# Mutating a minibinder against a rubrerythrin domain

The target is a rubrerythrin diiron-binding domain-containing protein from a Deltaproteobacteria bacterium.

Target sequence: MKSIFRKLAKKHASKIEAGSSELEALEMGIEFESAAIKYYEDHLKRAEKPLECKFVEHLVEEEREHRKILENLKYYYTDPEGWLMEKGRAGLDGA

Starting binder: SLQERVEALLEAFEAGEMSPEDTADSIREAINEAGIPEENLVDFMIEVLKNFPGSPEIGMIMLPALPALLDEAEARASQ

Backbone model:
């Protein structure tokens, strides 16, 4: 009986850990985006063809936008009240 | 279509079914088989990326392939 409850608790903990795993995935994603941006910016210094430069510049812009989205989601996951205070109240405080 | 073919390769890569090197090689082969003109290549690659927003690993696969793809497209045009 007790071991059955412990097995069920482990199953439910793994679902909770999946929620924590999403924050870890966000952190990994942000680090990956930052590394990709640096890689692209270094490549741009060596790019010889205008079309190559066009593509690299597009990649940098897109990854910067994605990193901002991930950073905003990470902020929400770590401080949802602060996030709401910055983003979303429409006249609630009257000031 | 070529876009659907390239997207399927990228989806297989994201699923962990293909290595980065195999994915890049397969995309390069598909693009060269289709014979995309050099001047359209980057716009095509950008259009593909629109369906994979926020996936830095996709750009990291496609960018190293781009110099060879551009050279190959130039060679086709000189024939």
């Amino acid at each position: 009986m007790k071991s059955i409850f412990r097995k069920l608790a482990k199953k439910h903990a793994s679902k909770i850990e999946a929620g924590s795993s999403e924050l870890e995935a966000l952190e990994m994603g942000i680090e990956f985006e930052s590394a990709a941006i640096k890689y692209y910016e270094d490549h741009l210094k060596r790019a010889e063809k205008p079309l190559e430069c066009k593509f690299v510049e597009h990649l940098v812009e897109e990854e910067r936008e994605h990193r901002k989205i991930l950073e905003n989601l990470k902020y929400y996951y770590t401080d949802p009240e602060g996030w709401l205070m910055e983003k979303g109240r429409a006249g609630l405080d009257g000031a | 279509s070529l876009q659907e073919r390239v997207e399927a390769l990228l989806e297989a890569f994201e699923a962990g079914e293909m290595s980065p090197e195999d994915t890049a090689d397969s995309i390069r082969e598909a693009i060269n088989e289709a014979g995309i003109p050099e001047e359209n290549l980057v716009d095509f690659m950008i259009e593909v990326l629109k369906n994979f927003p926020g996936s830095p690993e996709i750009g990291m696969i496609m960018l190293p392939a781009l110099p060879a793809l551009l050279d190959e497209a130039e060679a086709r045009a000189s024939q």

Every structure and binding effect described here comes from computer prediction, not laboratory measurement.

## Ile46→Asn

What does Ile46→Asn do to target engagement? It probably weakens it. Ile46, in the binder's third helix, packs against the target's Phe55 and His58, whereas the mutant has no reliably predicted placement. A polar amide is presumably a poor substitute for hydrocarbon beside these rings.

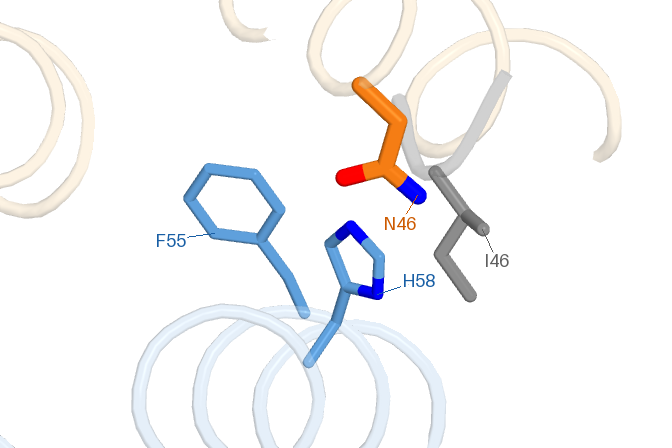
Ile46→Asn beside target Phe55 and His58, with the old side chain gray, the new one orange and target residues blue. Each close-up shows one of several predicted models, with close polar atoms joined by dashes; the text follows the consensus of the predictions, so the two can differ.

## Val42→Tyr + Leu70→Gln

What binding outcome should we expect from Val42→Tyr + Leu70→Gln? Probably diminished binding. Tyr42 keeps valine's target partners, Leu51, Lys54 and Phe55. Gln70, in the fourth helix, gives up packing on target Glu52 and hydrogen-bonds to Leu51's backbone. Other contacts shift, and binder Asp43 loses its salt bridge to Lys54. Either mutation could be responsible.

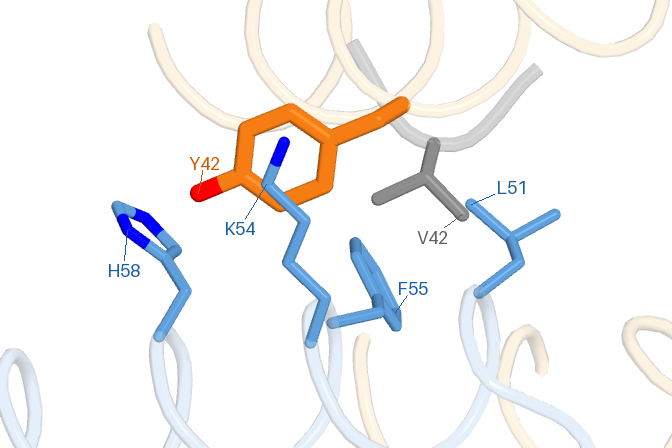
Val42→Tyr with target Leu51, Lys54, Phe55 and His58.

## Leu66→Lys

Does Leu66→Lys bind better or worse than the best design so far? Far worse, the model predicts. The binder's Leu66 rests on target Glu52 and Phe55, and with lysine no convincing complex emerges. Although lysine could in principle pair with glutamate, burying a charge beside Phe55 likely costs too much.

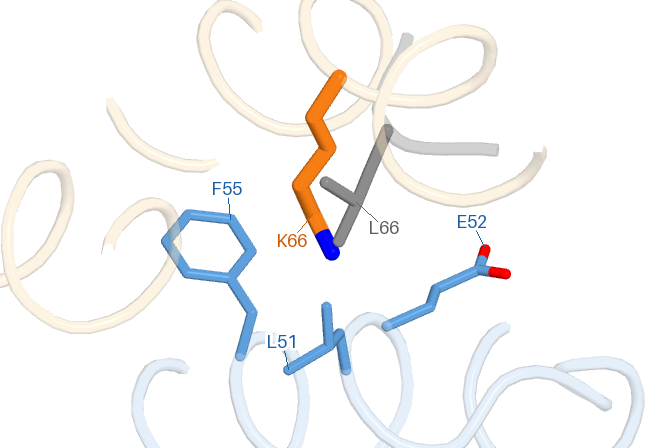
Leu66→Lys with target Leu51, Glu52 and Phe55.

## Pro56→Phe + Met60→Lys

How would you describe the impact of Pro56→Phe + Met60→Lys on binding? Positive, most likely, and both mutations carry forward. Early in the fourth helix, proline packed only on target Phe32, while phenylalanine also reaches Ala36, Tyr39 and Tyr40. Lys60 lies against Tyr39, where methionine met Ala36 and Tyr40. Broader aromatic packing may outweigh the loss of backbone hydrogen bonds to Tyr40 and of binder Glu74's salt bridge to Lys49, but neither mutation is tested alone.

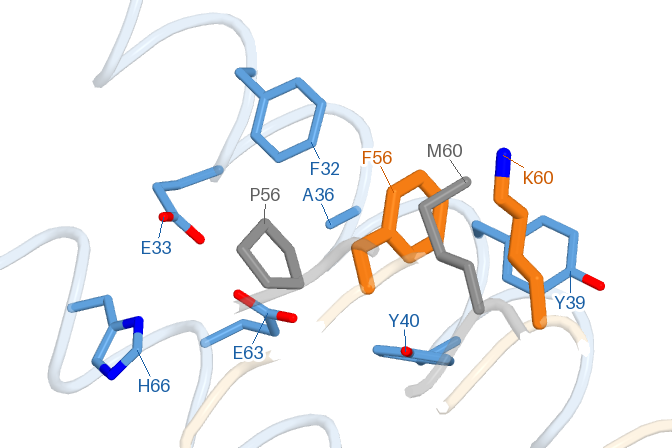
Pro56→Phe + Met60→Lys with target residues including Phe32, Ala36, Tyr39 and Tyr40.

## Leu63→Trp

What follows for engagement from Leu63→Trp? Probably a much weaker hold. The binder's Leu63 nestles among target Tyr40, His43, Phe55, Val56 and Leu59, and the model cannot place the mutant with confidence. Tryptophan is hydrophobic too, but seems too bulky for this pocket.

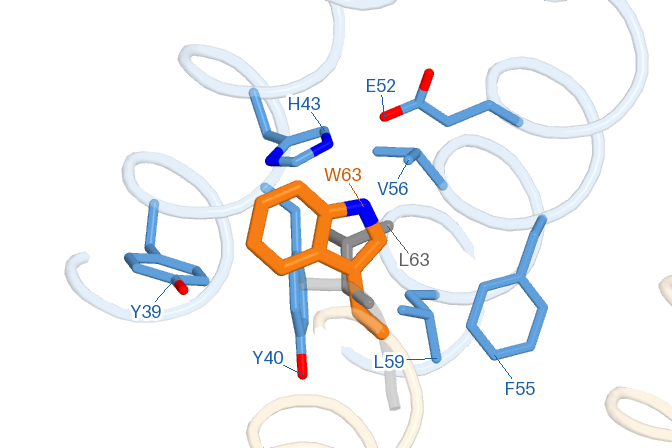
Leu63→Trp laid onto the earlier design's pose, with target residues including Tyr40, His43, Phe55 and Val56.

## Pro67→Gln

What is the expected binding outcome of Pro67→Gln? Probably improved binding, so glutamine stays. Proline only grazed target Lys49 and Glu52, whereas Gln67 packs on Glu52 and hydrogen-bonds to it. Removing a mid-helix proline may also help the binder's fourth helix settle. Binder residues 63 and 66 lose some packing, but the backbone bonds to target Tyr40 and the Glu74 salt bridge return.

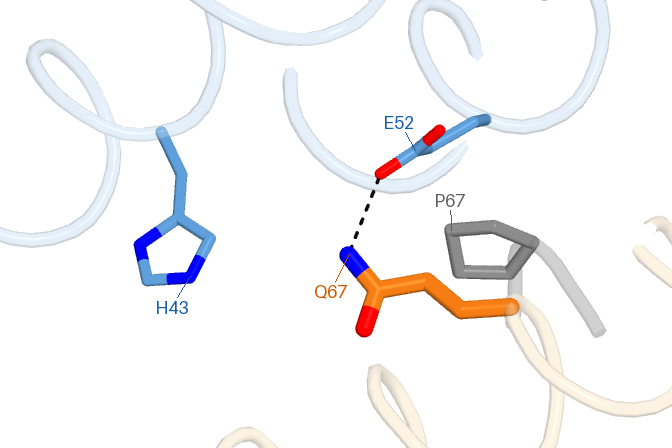
Pro67→Gln with target His43 and Glu52, the old binder laid onto the new pose.

## Gly54→Leu

Is Gly54→Leu better or worse than the best design so far? Neither: predicted binding is about equal, and glycine stays. In the loop before the binder's fourth helix, Gly54 makes a backbone hydrogen bond to target His66. Leucine loses it and merely brushes target Ile4, suggesting that the bond is dispensable.

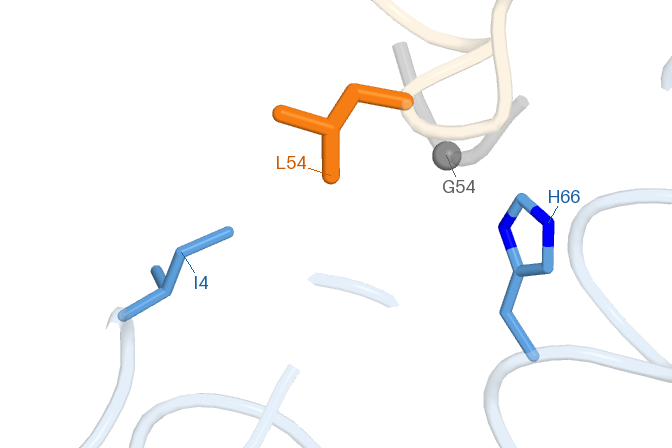
Gly54→Leu with target Ile4 and His66.

## Pro37→Glu

What impact does Pro37→Glu have on binding? Negligible, most likely, and it is not kept. Neither residue makes lasting contact with the target from this binder loop, so the new charge apparently finds nothing to act on.

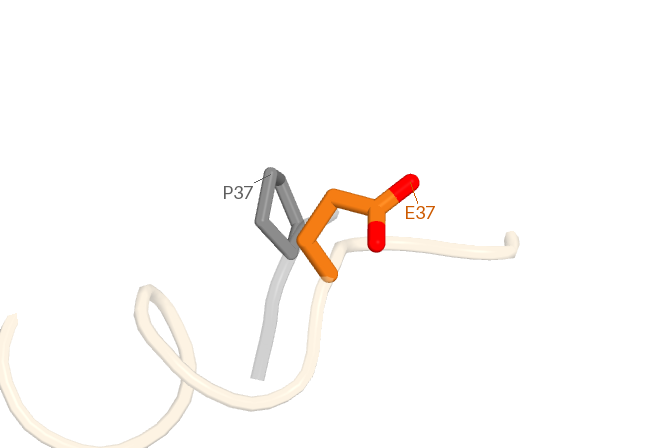
Pro37→Glu, with no target residue near enough to draw.

## Glu38→Gln + Met62→Arg

Can you predict engagement after Glu38→Gln + Met62→Arg? It is probably far weaker. Binder Glu38 packed on target Leu51 and Met62 on Phe55, but the mutant yields no dependable arrangement. Arginine's charge beside Phe55 is the natural suspect, though the mutations are never separated.

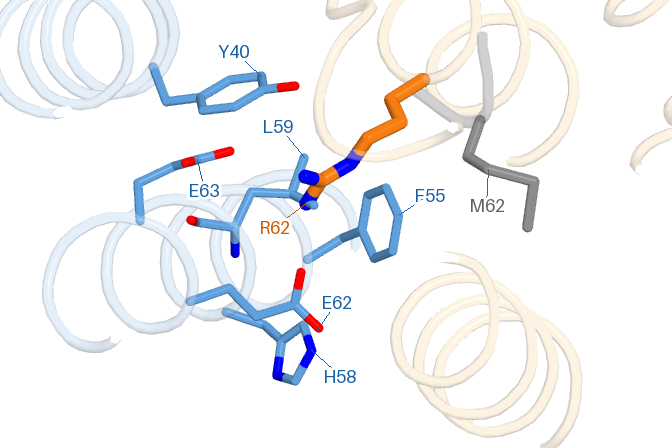
Met62→Arg laid onto the earlier design's pose, with target residues including Phe55, His58 and Leu59.

## Gly54→Ala

What should Gly54→Ala do to binding? Probably improve it, making this the best design so far. Alanine also gives up the bond to target His66 and has no steady contact of its own. Next door, however, binder Ser55 and the backbone of Phe56 gain hydrogen bonds to target Glu63. A methyl group may steady the loop in a useful shape, which bulkier leucine apparently does not.

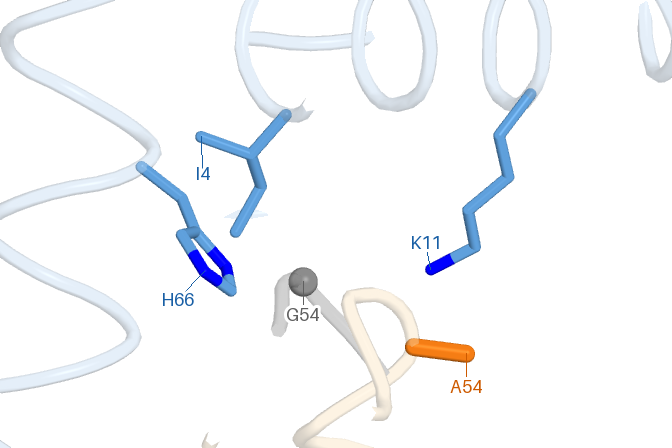
Gly54→Ala with target Ile4, Lys11 and His66.

## Gln67→Pro

Does Gln67→Pro leave binding better or worse than in the best design so far? Far worse, by prediction. The binder's hydrogen bond to target Glu52 disappears, as do the distant bonds to Glu63 and Lys60's backbone bond to Tyr40. Some packing is gained, but proline, lacking a backbone NH, plausibly disturbs the whole helix.

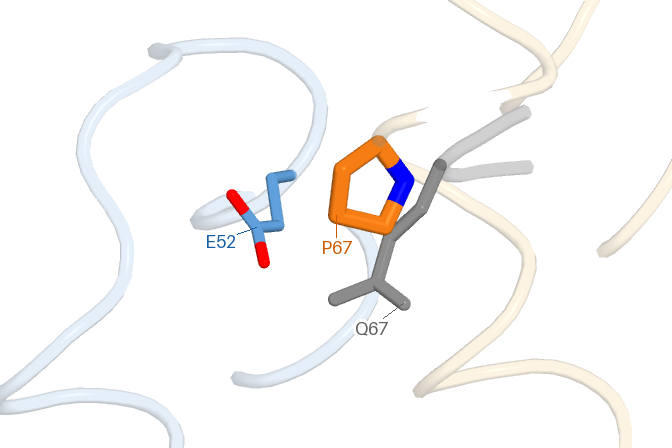
Gln67→Pro with target Glu52.

## Gly59→Asn

How would you rate the effect of Gly59→Asn on binding? Strongly negative, most likely. The binder's Gly59 lies just within reach of target Tyr40 and Leu59. Asparagine packs on Leu59, but the bonds to target Glu63 vanish, along with Phe56's backbone bond to Tyr40. The side chain may wedge the helices apart.

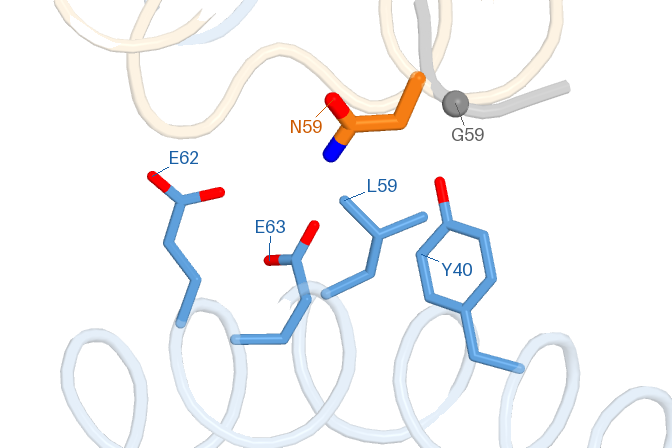
Gly59→Asn with target Tyr40, Leu59, Glu62 and Glu63.

## Met45→Leu + Leu63→Ile

What is the consequence of Met45→Leu + Leu63→Ile for engagement? Probably a weaker interaction. Binder Leu45 packs on target Phe55 as methionine did. Ile63 adds Tyr40 and Leu59 to leucine's current partners, yet the bonds to target Glu63 and from Lys60 to Tyr40 are lost. Touching more residues need not mean fitting better.

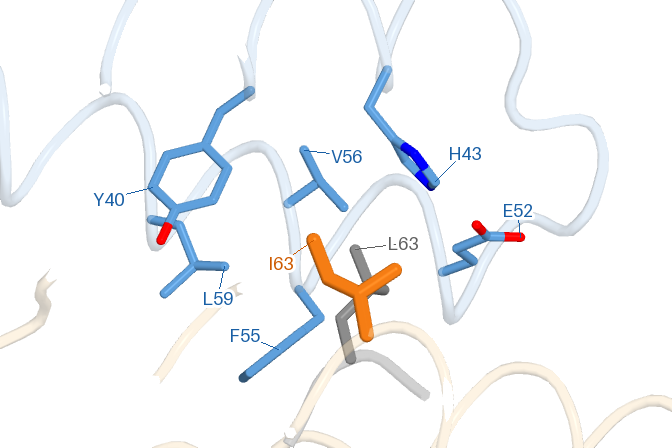
Leu63→Ile with target residues including Tyr40, His43, Phe55, Val56 and Leu59.

## Leu63→Ile + Gln67→Pro

What would you expect of Leu63→Ile + Gln67→Pro? Probably greatly diminished binding. Binder Ile63 again spreads onto target Tyr40 and Leu59, while Pro67 forfeits the Glu52 hydrogen bond, and the Glu63 bonds go too. Proline alone did comparable harm, so isoleucine evidently offers no rescue.

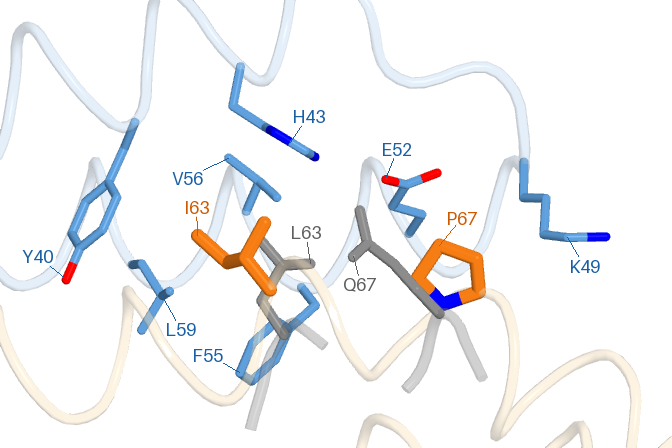
Leu63→Ile + Gln67→Pro with target residues including Tyr40, Glu52, Phe55 and Leu59.

## Leu41→Ile + Gly59→Asn

Is Leu41→Ile + Gly59→Asn better or worse than the best design so far? Its predicted binding is far worse. Binder position 41, in the third helix, has no stable target contact either way. Asn59 presses on target Tyr40 and Leu59, and the Glu63 bonds again disappear. Given its effect alone, asparagine is the likely cause.

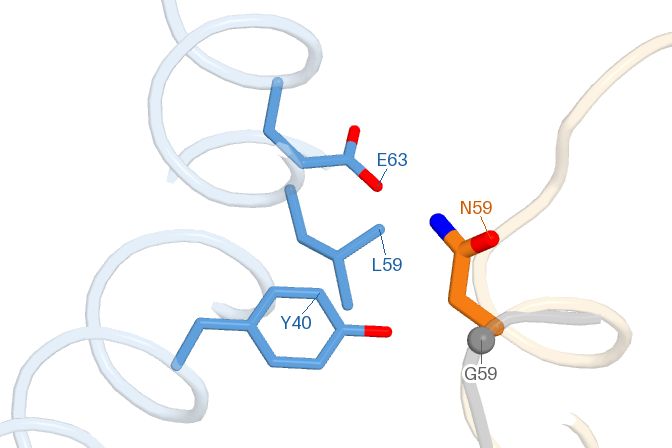
Gly59→Asn with target Tyr40, Leu59 and Glu63, the old binder laid onto the new pose.

## Met45→Leu

How much does Met45→Leu affect binding? Very little, most likely, so methionine stays. Both side chains pack on target Phe55, a contact that binder Ile46 gains and Leu49 loses. This points to Leu63→Ile as the liability in their earlier pairing, perhaps because isoleucine branches closer to the backbone.

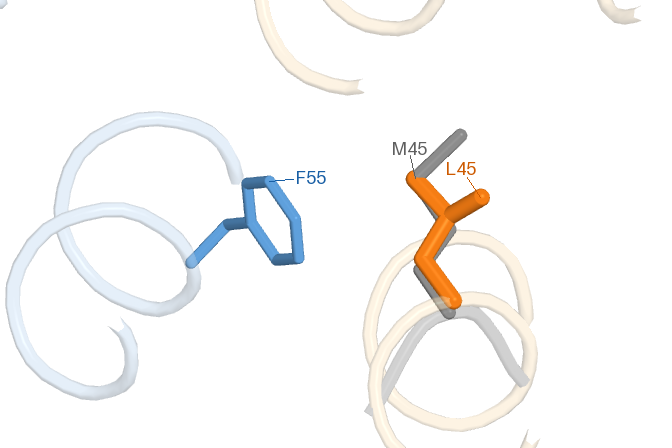
Met45→Leu with target Phe55.

## What the target wants

The best design overall carries Gly54→Ala + Pro56→Phe + Met60→Lys + Pro67→Gln. It has a confidently modelled interface and is predicted to bind far better than the starting binder.

Final binder: SLQERVEALLEAFEAGEMSPEDTADSIREAINEAGIPEENLVDFMIEVLKNFPASFEIGKIMLPALQALLDEAEARASQ

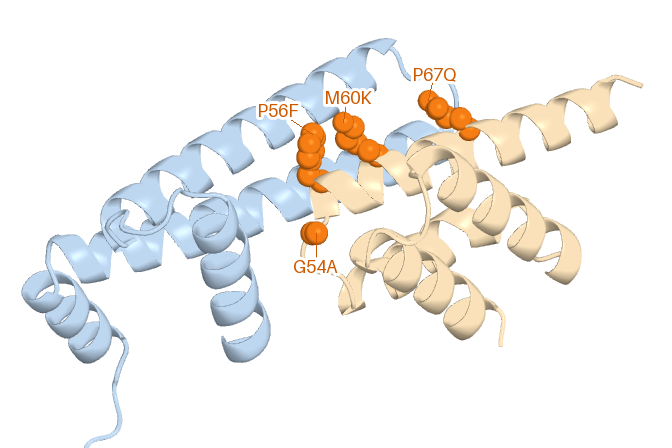
The final complex, with the target pale blue, the binder pale orange and the mutated side chains as orange spheres.

The predictions favor a hydrophobic core from binder Val42, Met45, Leu49, Met62, Leu63 and Leu66 around target Phe55, flanked by Ile46 on His58 and Leu70 on Leu51. Position 45 accepts leucine, while position 63 prefers it to both isoleucine and tryptophan.

At one end, they favor binder Phe56 and Lys60 together against the target's aromatic patch around Tyr39, with alanine at 54 and Ser55 bonding to target Glu63. Elsewhere, polar partners suit the target's charges: binder Gln67 for Glu52, Asp43 for Lys54, and Asp71 and Glu74 for Lys49.

They disfavor polar or charged replacements for the binder's packing residues, as at 46 and 66, proline at 67, and asparagine at 59, where glycine appears to let the helices sit close.